# Fitting a minibinder to serine acetyltransferase

A tyrosine, with an aromatic ring for packing and a hydroxyl for hydrogen bonding, stands out in this mostly helical site on serine acetyltransferase from Bacillota. Every structure and outcome below is computed, and none comes from measurement.

Target: MENTRKIYFKSKKKFLKYALLKEHEWYLYCFQKKLRAEENASNIFSKFIYRLSKNRLGSKLGIYIPAGVFDEGLHIWHYGNIVVNAESRVGKNCMLHGDNCIGNNGKTEGCPIIGDNVDVGTGAKVLGPIRIANGVKIGAGAVVVKNCLTENATIVGIPGKEIRRK

Starting minibinder: SELWEKLLDFLEELLMAAEKSKDSKEINEKGMAWVIVVVLGGFDEKKAKKLEKEIAKLVKKIDPKLAKKMKKLRKEIRELVKEMRKN

Predicted structure:
């Protein structure tokens, strides 16, 4: 089970401080708490209330993330222009750095299936019915439209291409 | 609307309190019943007050101010319903 507070804050002391100061990490934490509350809700009524609350905050932050897409450990570093399609699936410990799109490509059916520990750099997009292996690092601004099945690979550019790392 | 925003805030607070309680299921069910009675039904104030007292007992040790917020919301909804029925 995810501990959202520990993802965003190292200690209870920092948590309380940032709640009072309303730092941007506080809003990201609040959004993710609502997201997980929606996913974990035991009945339709509570699930609907948490969805409305999540989407209300999301509209203010520029974040649209449906329930059920991200496995535990999601870490959003910056809000703003994050859009995720509900049919996408993303594994554990994903990092989103902001200005990201994960969804269909507008031409073919399907959305991405992304593994664990994937780092999605600021401005990066992952589009279409593609698979991304565990540990892949997607460089800032990359537009990934093809499979990357090599674990721990780095993808850069438009269109996104795997590069060799030593 | 302002009243809708207050209602959503309250319901989220109630559900968060419910998650911290061994009576989570009962709080959730009575909260849903309250919404049905005051928002979706014909505004049955007697049933609403009964549900509020029941919920107050369940959340007293977790968040005692929830019952007061619930009563205030019921009163605001009552005034809205009263204005709508003038026509």
């Amino acid at each position: 089970m995810e501990n959202t507070r520990k993802i965003y804050f190292k200690s209870k002391k920092k948590f309380l401080k940032y709640a009072l100061l309303k730092e941007h990490e506080w809003y990201l934490y609040c959004f993710q708490k609502k997201l997980r509350a929606e996913e974990n809700a035991s009945n339709i009524f509570s699930k609907f209330i948490y969805r409305l609350s999540k989407n209300r905050l999301g509209s203010k932050l520029g974040i649209y993330i449906p329930a059920g897409v991200f496995d535990e450990g999601l870490h959003i570093w910056h809000y703003g222009n994050i859009v995720v399609n509900a049919e996408s699936r993303v594994g554990k410990n994903c990092m989103l750095h902001g200005d990201n799109c994960i969804g269909n490509n507008g031409k073919t059916e399907g959305c991405p299936i992304i593994g664990d520990n994937v780092d999605v750099g600021t401005g990066a997009k992952v589009l279409g019915p593609i698979r991304i292996a565990n540990g892949v690092k997607i460089g800032a601004g990359a537009v990934v439209v093809k499979n990357c099945l090599t674990e721990n690979a780095t993808i850069v550019g438009i269109p996104g291409k795997e590069i060799r790392r030593k | 609307s302002e009243l809708w925003e207050k209602l959503l805030d309250f319901l989220e607070e109630l559900l968060m309190a419910a998650e911290k309680s061994k009576d989570s299921k009962e709080i959730n069910e009575k909260g849903m019943a309250w919404v049905i009675v005051v928002v979706l039904g014909g505004f049955d104030e007697k049933k609403a007050k009964k549900l509020e007292k029941e919920i107050a007992k369940l959340v007293k040790k977790i968040d005692p101010k929830l019952a007061k917020k619930m009563k205030k919301l019921r009163k605001e909804i009552r005034e809205l319903v009263k204005e709508m029925r003038k026509n």

Each variant makes its swaps in the running best, initially the starting binder, and is compared with it.

## 1. Midway along helix 1

What does L11R + E12D do?

Prediction: Binding is greatly reduced, and no reliable pose emerges. Leu11 lies against target Ile49, while Glu12 pairs with target Lys34, packs against Tyr50 and hydrogen-bonds to Ser53. Arginine may suit the nonpolar contact poorly, or aspartate may fall short. Neither swap is kept.

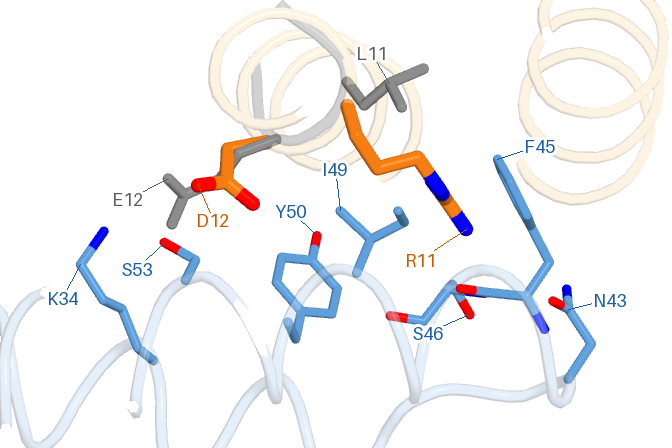
E12D and L11R overlaid on the earlier pose near target Lys34, Ile49, Tyr50 and Ser53, with old side chains gray, new ones orange and target residues blue. Throughout, dashed lines are the polar contacts of just the one model drawn; the text goes by what most predictions agree on, which may be fewer bonds.

## 2. One position on each helix

How does E19W + V35Y fare?

Prediction: The modelled interface deteriorates sharply, leaving the binder's placement uncertain. Tryptophan removes the carboxylate that hydrogen-bonds to target Tyr50, and tyrosine may crowd target Phe45 where the compact Val35 fits. Both are discarded.

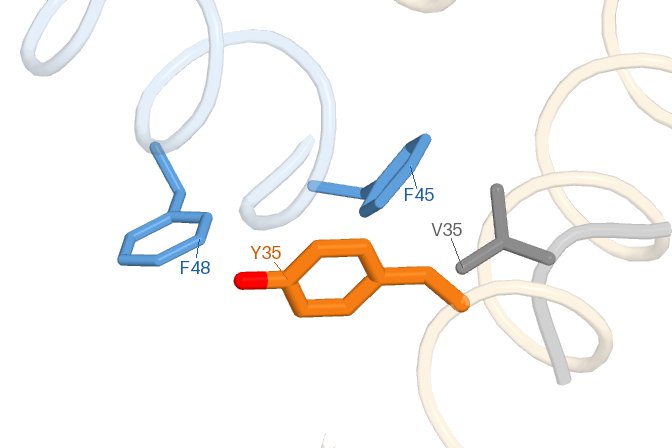
V35Y beside target Phe45 and Phe48.

## 3. Position 16

What follows from M16Y?

Prediction: The swap is predicted to impair binding and is set aside. Met16 only grazes target Tyr50, whereas the new ring packs against it. However, binder Asn28 loses its hydrogen bond to target Asn43, so the local gain may come at a cost elsewhere.

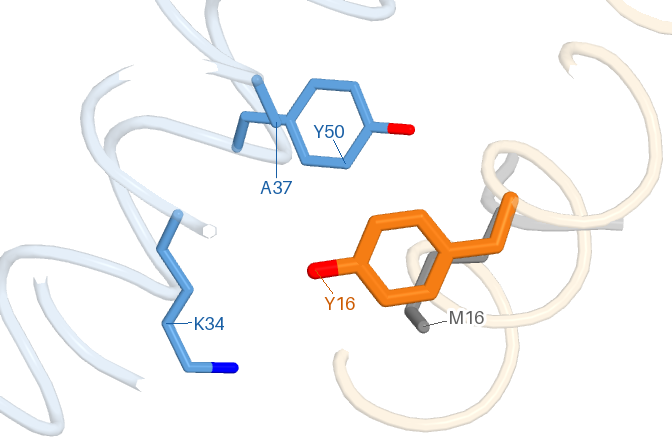
M16Y with target Lys34, Ala37 and Tyr50.

## 4. Early in helix 1

What is the effect of E5Q + D9W?

Prediction: The pair is predicted to destabilize the complex severely, with no dependable pose. Glu5 and Asp9 both form salt bridges with target Arg56, so losing their negative charge is a plausible cause. The running best stands.

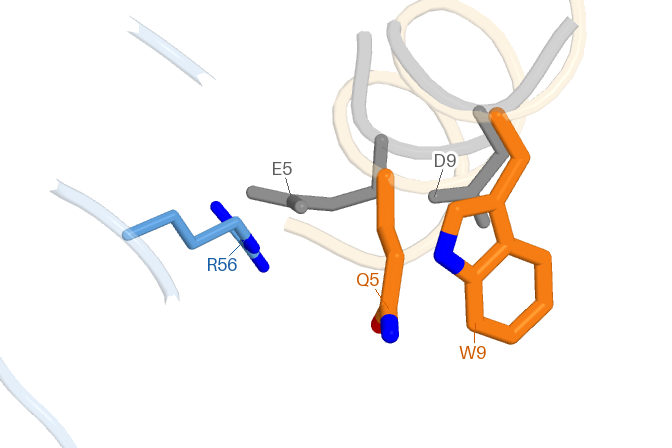
E5Q and D9W near target Arg56.

## 5. Position 32

How does M32W compare?

Prediction: Predicted binding is much reduced, and the model cannot place the binder with confidence. Flexible Met32 rests against target Phe45, where a broad, rigid indole probably does not fit. Methionine stays.

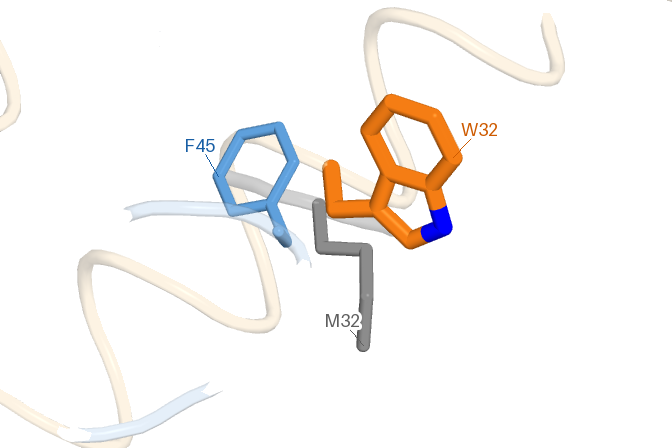
M32W next to target Phe45.

## 6. Positions 11 and 28

What comes of L11M + N28Q?

Prediction: Predicted binding is essentially unchanged, and neither swap is adopted. Methionine takes over leucine's packing against target Ile49. The longer Gln28 retains the hydrogen bond to target Asn43 and also reaches Ser46, but binder Val35 loses contact with target Phe45, perhaps offsetting the gain.

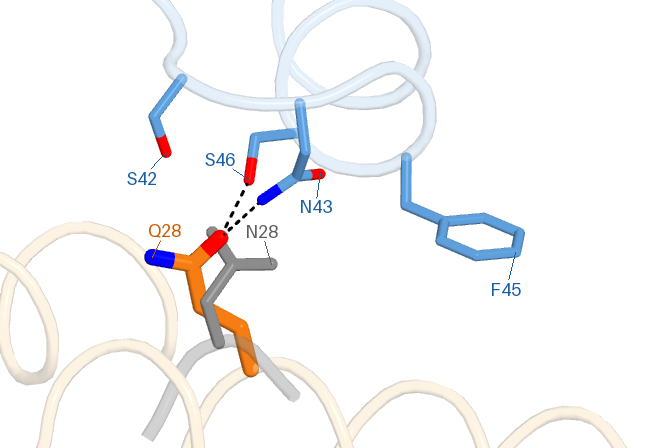
N28Q among target Ser42, Asn43, Phe45 and Ser46.

## 7. Neighbouring turns of helix 1

What happens with E12V + M16Y?

Prediction: The modelled interface improves, making this the running best. Val12 gives up glutamate's salt bridge and hydrogen bond and touches the target only lightly, while Tyr16 packs against target Lys33 and Tyr50. Binder Glu5 gains packing with target Arg56, and Leu8 with Ser53. Since M16Y alone fares worse, the smaller valine may let the ring settle, although E12V is never tested alone.

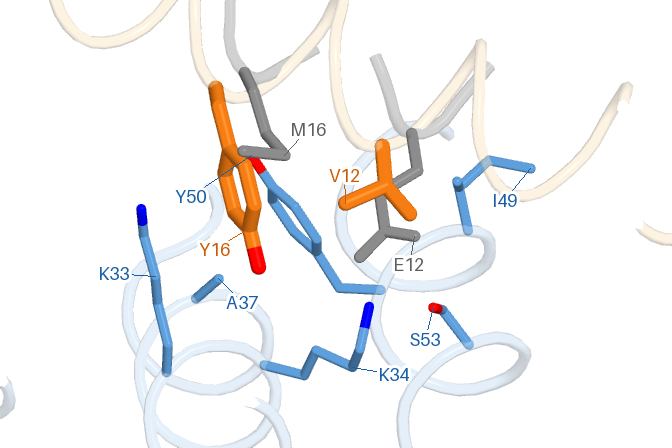
E12V and M16Y facing target Lys33, Lys34, Tyr50 and Ser53.

## 8. Opposite ends of helix 1

Where does E5L + E19R lead?

Prediction: These swaps are predicted to impair binding heavily, and no trustworthy pose remains. Leucine cannot reproduce Glu5's salt bridge to target Arg56, and arginine cannot accept a hydrogen bond from target Tyr50 as Glu19 can. Either loss could matter, and both glutamates stay.

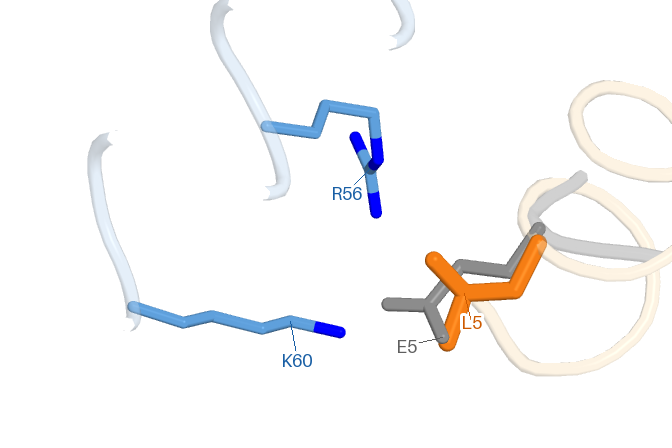
E5L superimposed on the earlier pose, near target Arg56 and Lys60.

## 9. Positions 8 and 16

What does L8V + Y16F do?

Prediction: The modelled interface deteriorates badly, with no settled pose, so the pair is dropped. Valine may be too short to cover target Leu52 and Ser53 as Leu8 does. Phenylalanine preserves the ring that meets target Lys33 and Tyr50 but lacks its hydroxyl. The two effects cannot be separated here.

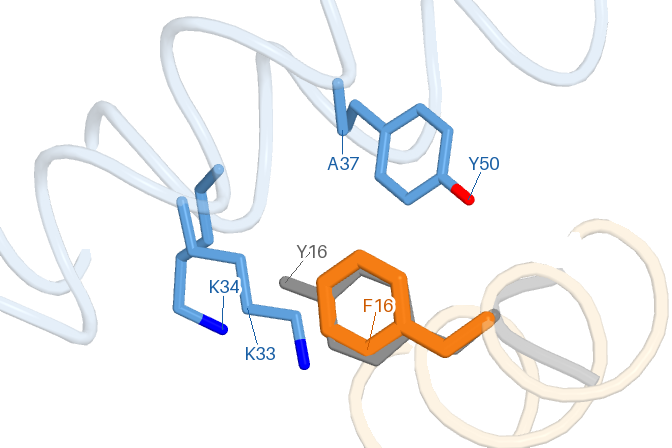
Y16F near target Lys33, Lys34, Ala37 and Tyr50.

## 10. Positions 5 and 15

How does E5K + L15A turn out?

Prediction: Predicted binding is greatly reduced, and the variant is rejected. Lys5 still lies against target Arg56, but like charges replace the salt bridge. Ala15 keeps contact with target Tyr50 while losing leucine's reach to Ser46 and Ile49. The binder gains contacts at target Ser42 and Asn43 and loses packing at Leu52 and Lys33, suggesting a shift in position.

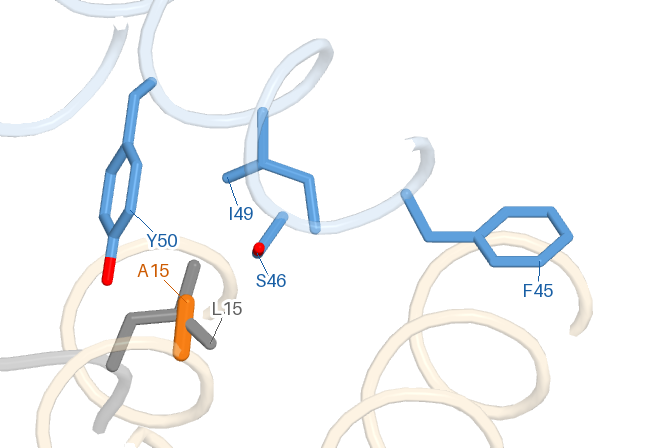
L15A opposite target Phe45, Ser46, Ile49 and Tyr50.

## 11. Position 4

What is the result of W4F?

Prediction: This swap is predicted to stabilize the complex and joins the running best. Trp4 packs against target Leu52, whereas Phe4 meets both Leu52 and Arg56. The smaller ring probably fits more neatly between them.

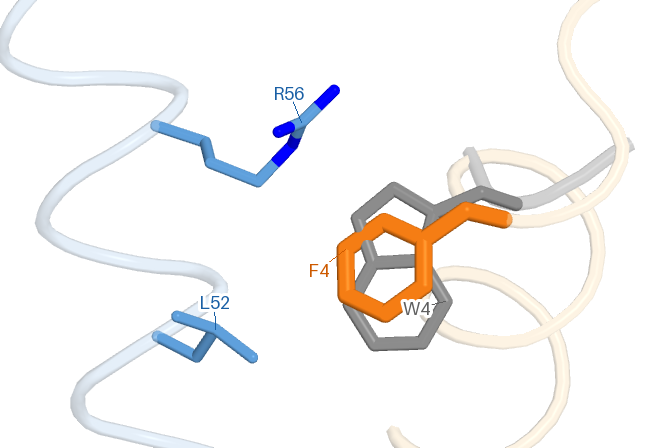
W4F with target Leu52 and Arg56.

## 12. Positions 19 and 31

What follows from E19Y + G31P?

Prediction: The pair is predicted to destabilize the complex greatly, and its geometry is uncertain. Tyrosine replaces the glutamate bonded to target Tyr50. Proline, at a position just brushing target Phe45, lacks a backbone NH and may distort helix 2. Neither is retained.

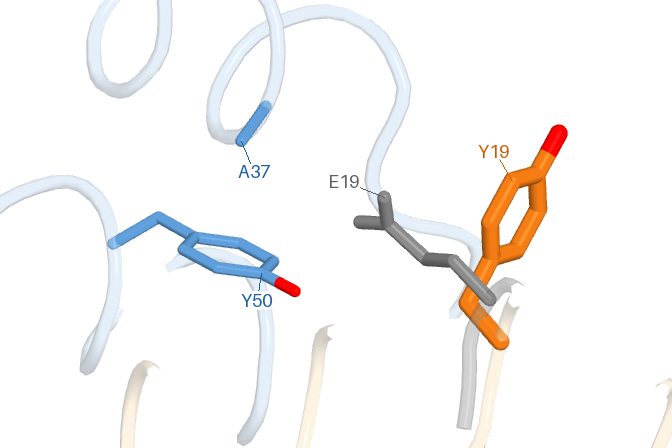
E19Y near target Ala37 and Tyr50.

## 13. Along helix 2

How does K25Q + V38T compare?

Prediction: Predicted binding stays about level. Neither position makes lasting contact with the target before or after, which probably explains the indifference. The running best is unchanged.

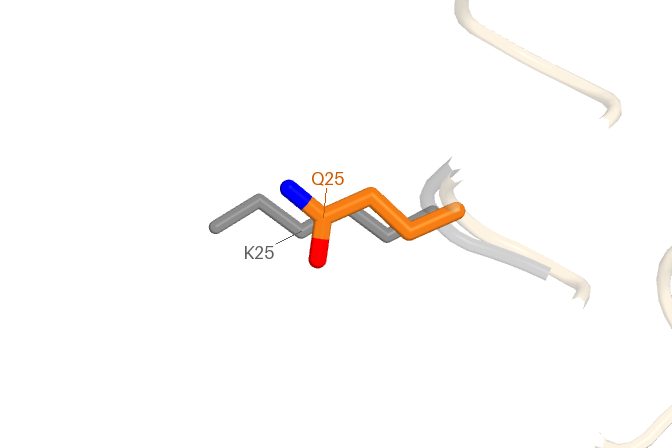
K25Q, with no target residue near enough to be shown.

## 14. Positions 25 and 31

What comes of K25Q + G31A?

Prediction: The combination is predicted to improve binding and becomes the running best. Gln25 now hydrogen-bonds to target Asn43, while binder Asn28 switches from bonding with that residue to packing against it. Binder Leu15 also reaches target Phe45. Ala31, like glycine, merely skims Phe45, but alanine favors helices and may steady helix 2. That could explain why Gln25 finds a partner here and none in variant 13.

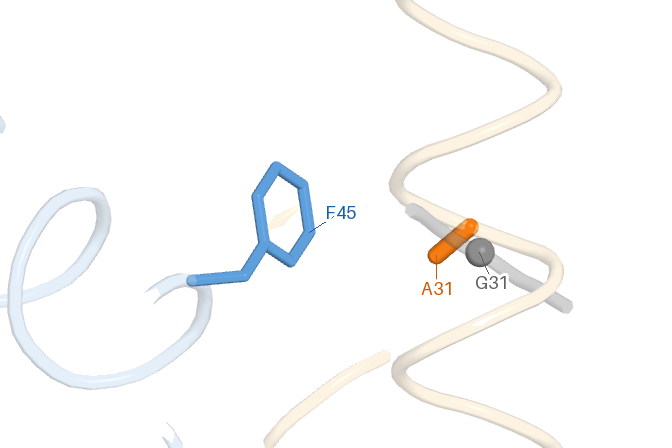
G31A beside target Phe45.

## 15. Positions 19 and 28

What is the effect of E19D + N28A?

Prediction: The modelled interface deteriorates markedly, and both swaps are dropped. The shorter Asp19 loses the hydrogen bond to target Tyr50. Ala28 packs against target Phe45 and Ser46 but cannot supply asparagine's hydrogen bond to Ser46. Helix 2 gains packing elsewhere, while binder Leu15 leaves target Phe45 and Tyr16 loses a backbone hydrogen bond with target Tyr50.

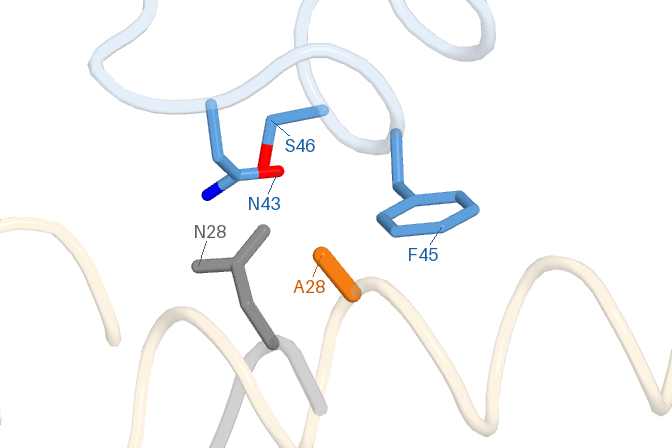
N28A near target Asn43, Phe45 and Ser46.

## 16. Positions 8 and 19

How does L8F + E19M fare?

Prediction: Predicted binding falls steeply, with no convincing pose. Phenylalanine may overfill Leu8's space among target Leu52, Ser53 and Arg56, and methionine is a poor substitute for Glu19's hydrogen bond to target Tyr50. The running best holds.

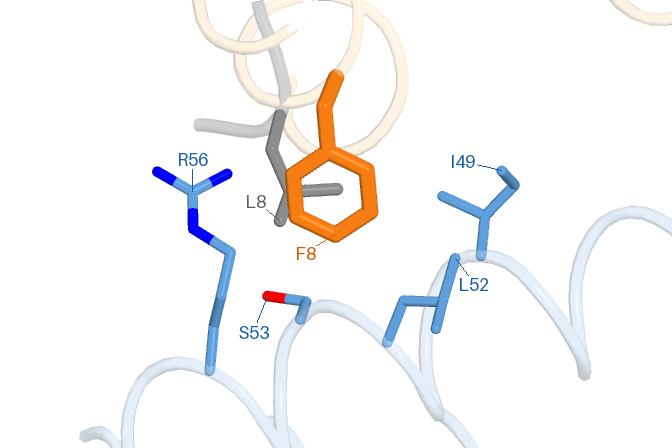
L8F among target Ile49, Leu52, Ser53 and Arg56.

## 17. Positions 4 and 32

What happens with F4R + M32E?

Prediction: The pair is predicted to impair binding and is not kept. Arg4 loses phenylalanine's packing on target Leu52 and scarcely meets Arg56, which may repel it. Glu32 still contacts target Phe45 but brings a charge to a nonpolar surface.

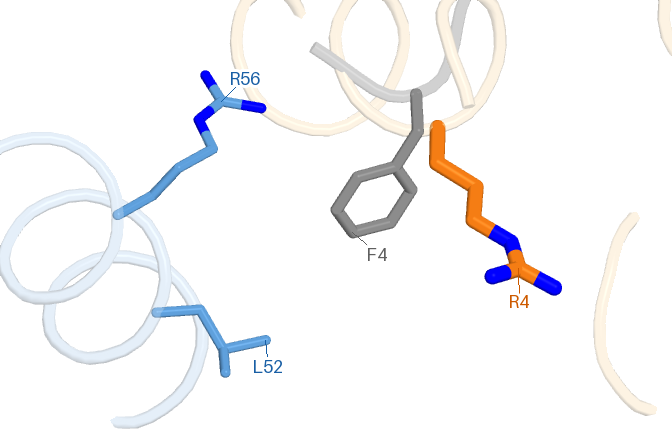
F4R near target Leu52 and Arg56.

## 18. Position 28

What does N28A do alone?

Prediction: Predicted binding is greatly reduced, so asparagine stays. Alanine again trades the hydrogen bond to target Ser46 and packing on Asn43 for contact with Phe45 and Ser46. Despite extra packing along helix 2, binder Leu11, Leu15 and Glu19 lose contacts with target Ile49, Phe45 and Tyr50, respectively. Asn28 may therefore help align both helices, and its loss could account for variant 15.

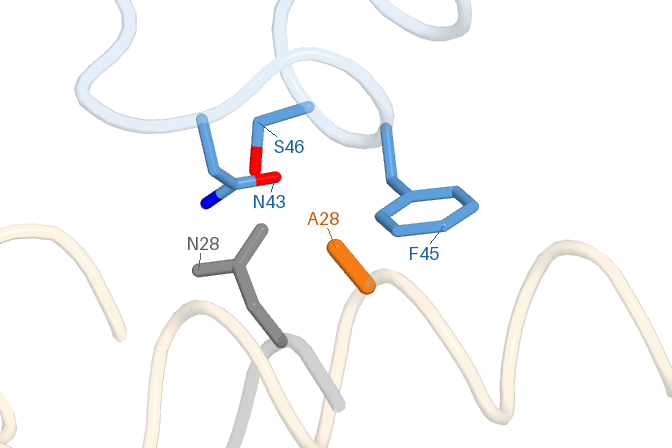
N28A alone, facing target Asn43, Phe45 and Ser46.

## The resulting design

Variant 14 is the overall best, carrying W4F + E12V + M16Y + K25Q + G31A. Its interface is modelled with confidence, and its predicted binding is far better than the starting binder's.

Final minibinder: SELFEKLLDFLVELLYAAEKSKDSQEINEKAMAWVIVVVLGGFDEKKAKKLEKEIAKLVKKIDPKLAKKMKKLRKEIRELVKEMRKN

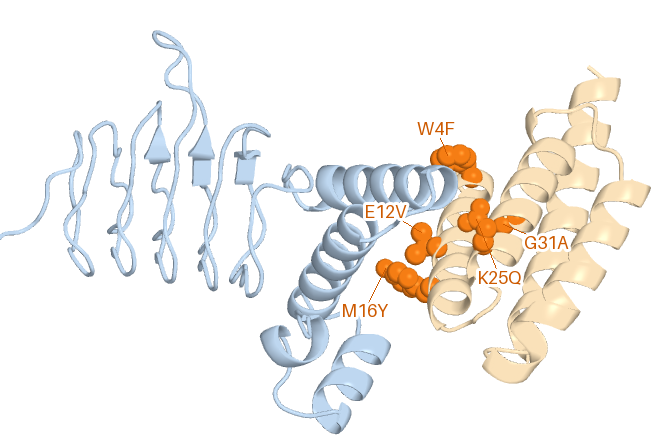
The final complex, with the target pale blue, the binder pale orange and side chains that differ from the start as orange spheres.

## What this target wants

The predictions favor closely fitted nonpolar side chains along helix 1: Phe4 and Leu8 at target Leu52 and Arg56, Leu11 at Ile49, and Leu15 across Phe45, Ser46, Ile49 and Tyr50. Methionine appears tolerable at position 11. Small Val12 and aromatic Tyr16 are favored together beside target Tyr50.

Glutamates flank this strip, with Glu5 pairing with target Arg56 and Lys60, and Glu19 hydrogen-bonding to Tyr50. Every variant replacing either fares much worse in the models, though always alongside another swap.

On helix 2, the predictions favor Gln25 together with Ala31, an amide at position 28 for target Asn43 and Ser46, and the nonpolar Met32 and Val35 against target Phe45. They argue most directly against alanine at 28, tryptophan at 32, and tyrosine at 16 while Glu12 remains. Paired swaps also counsel against positive charge near target Arg56, resizing Leu8, trimming Leu15 and placing proline within helix 2.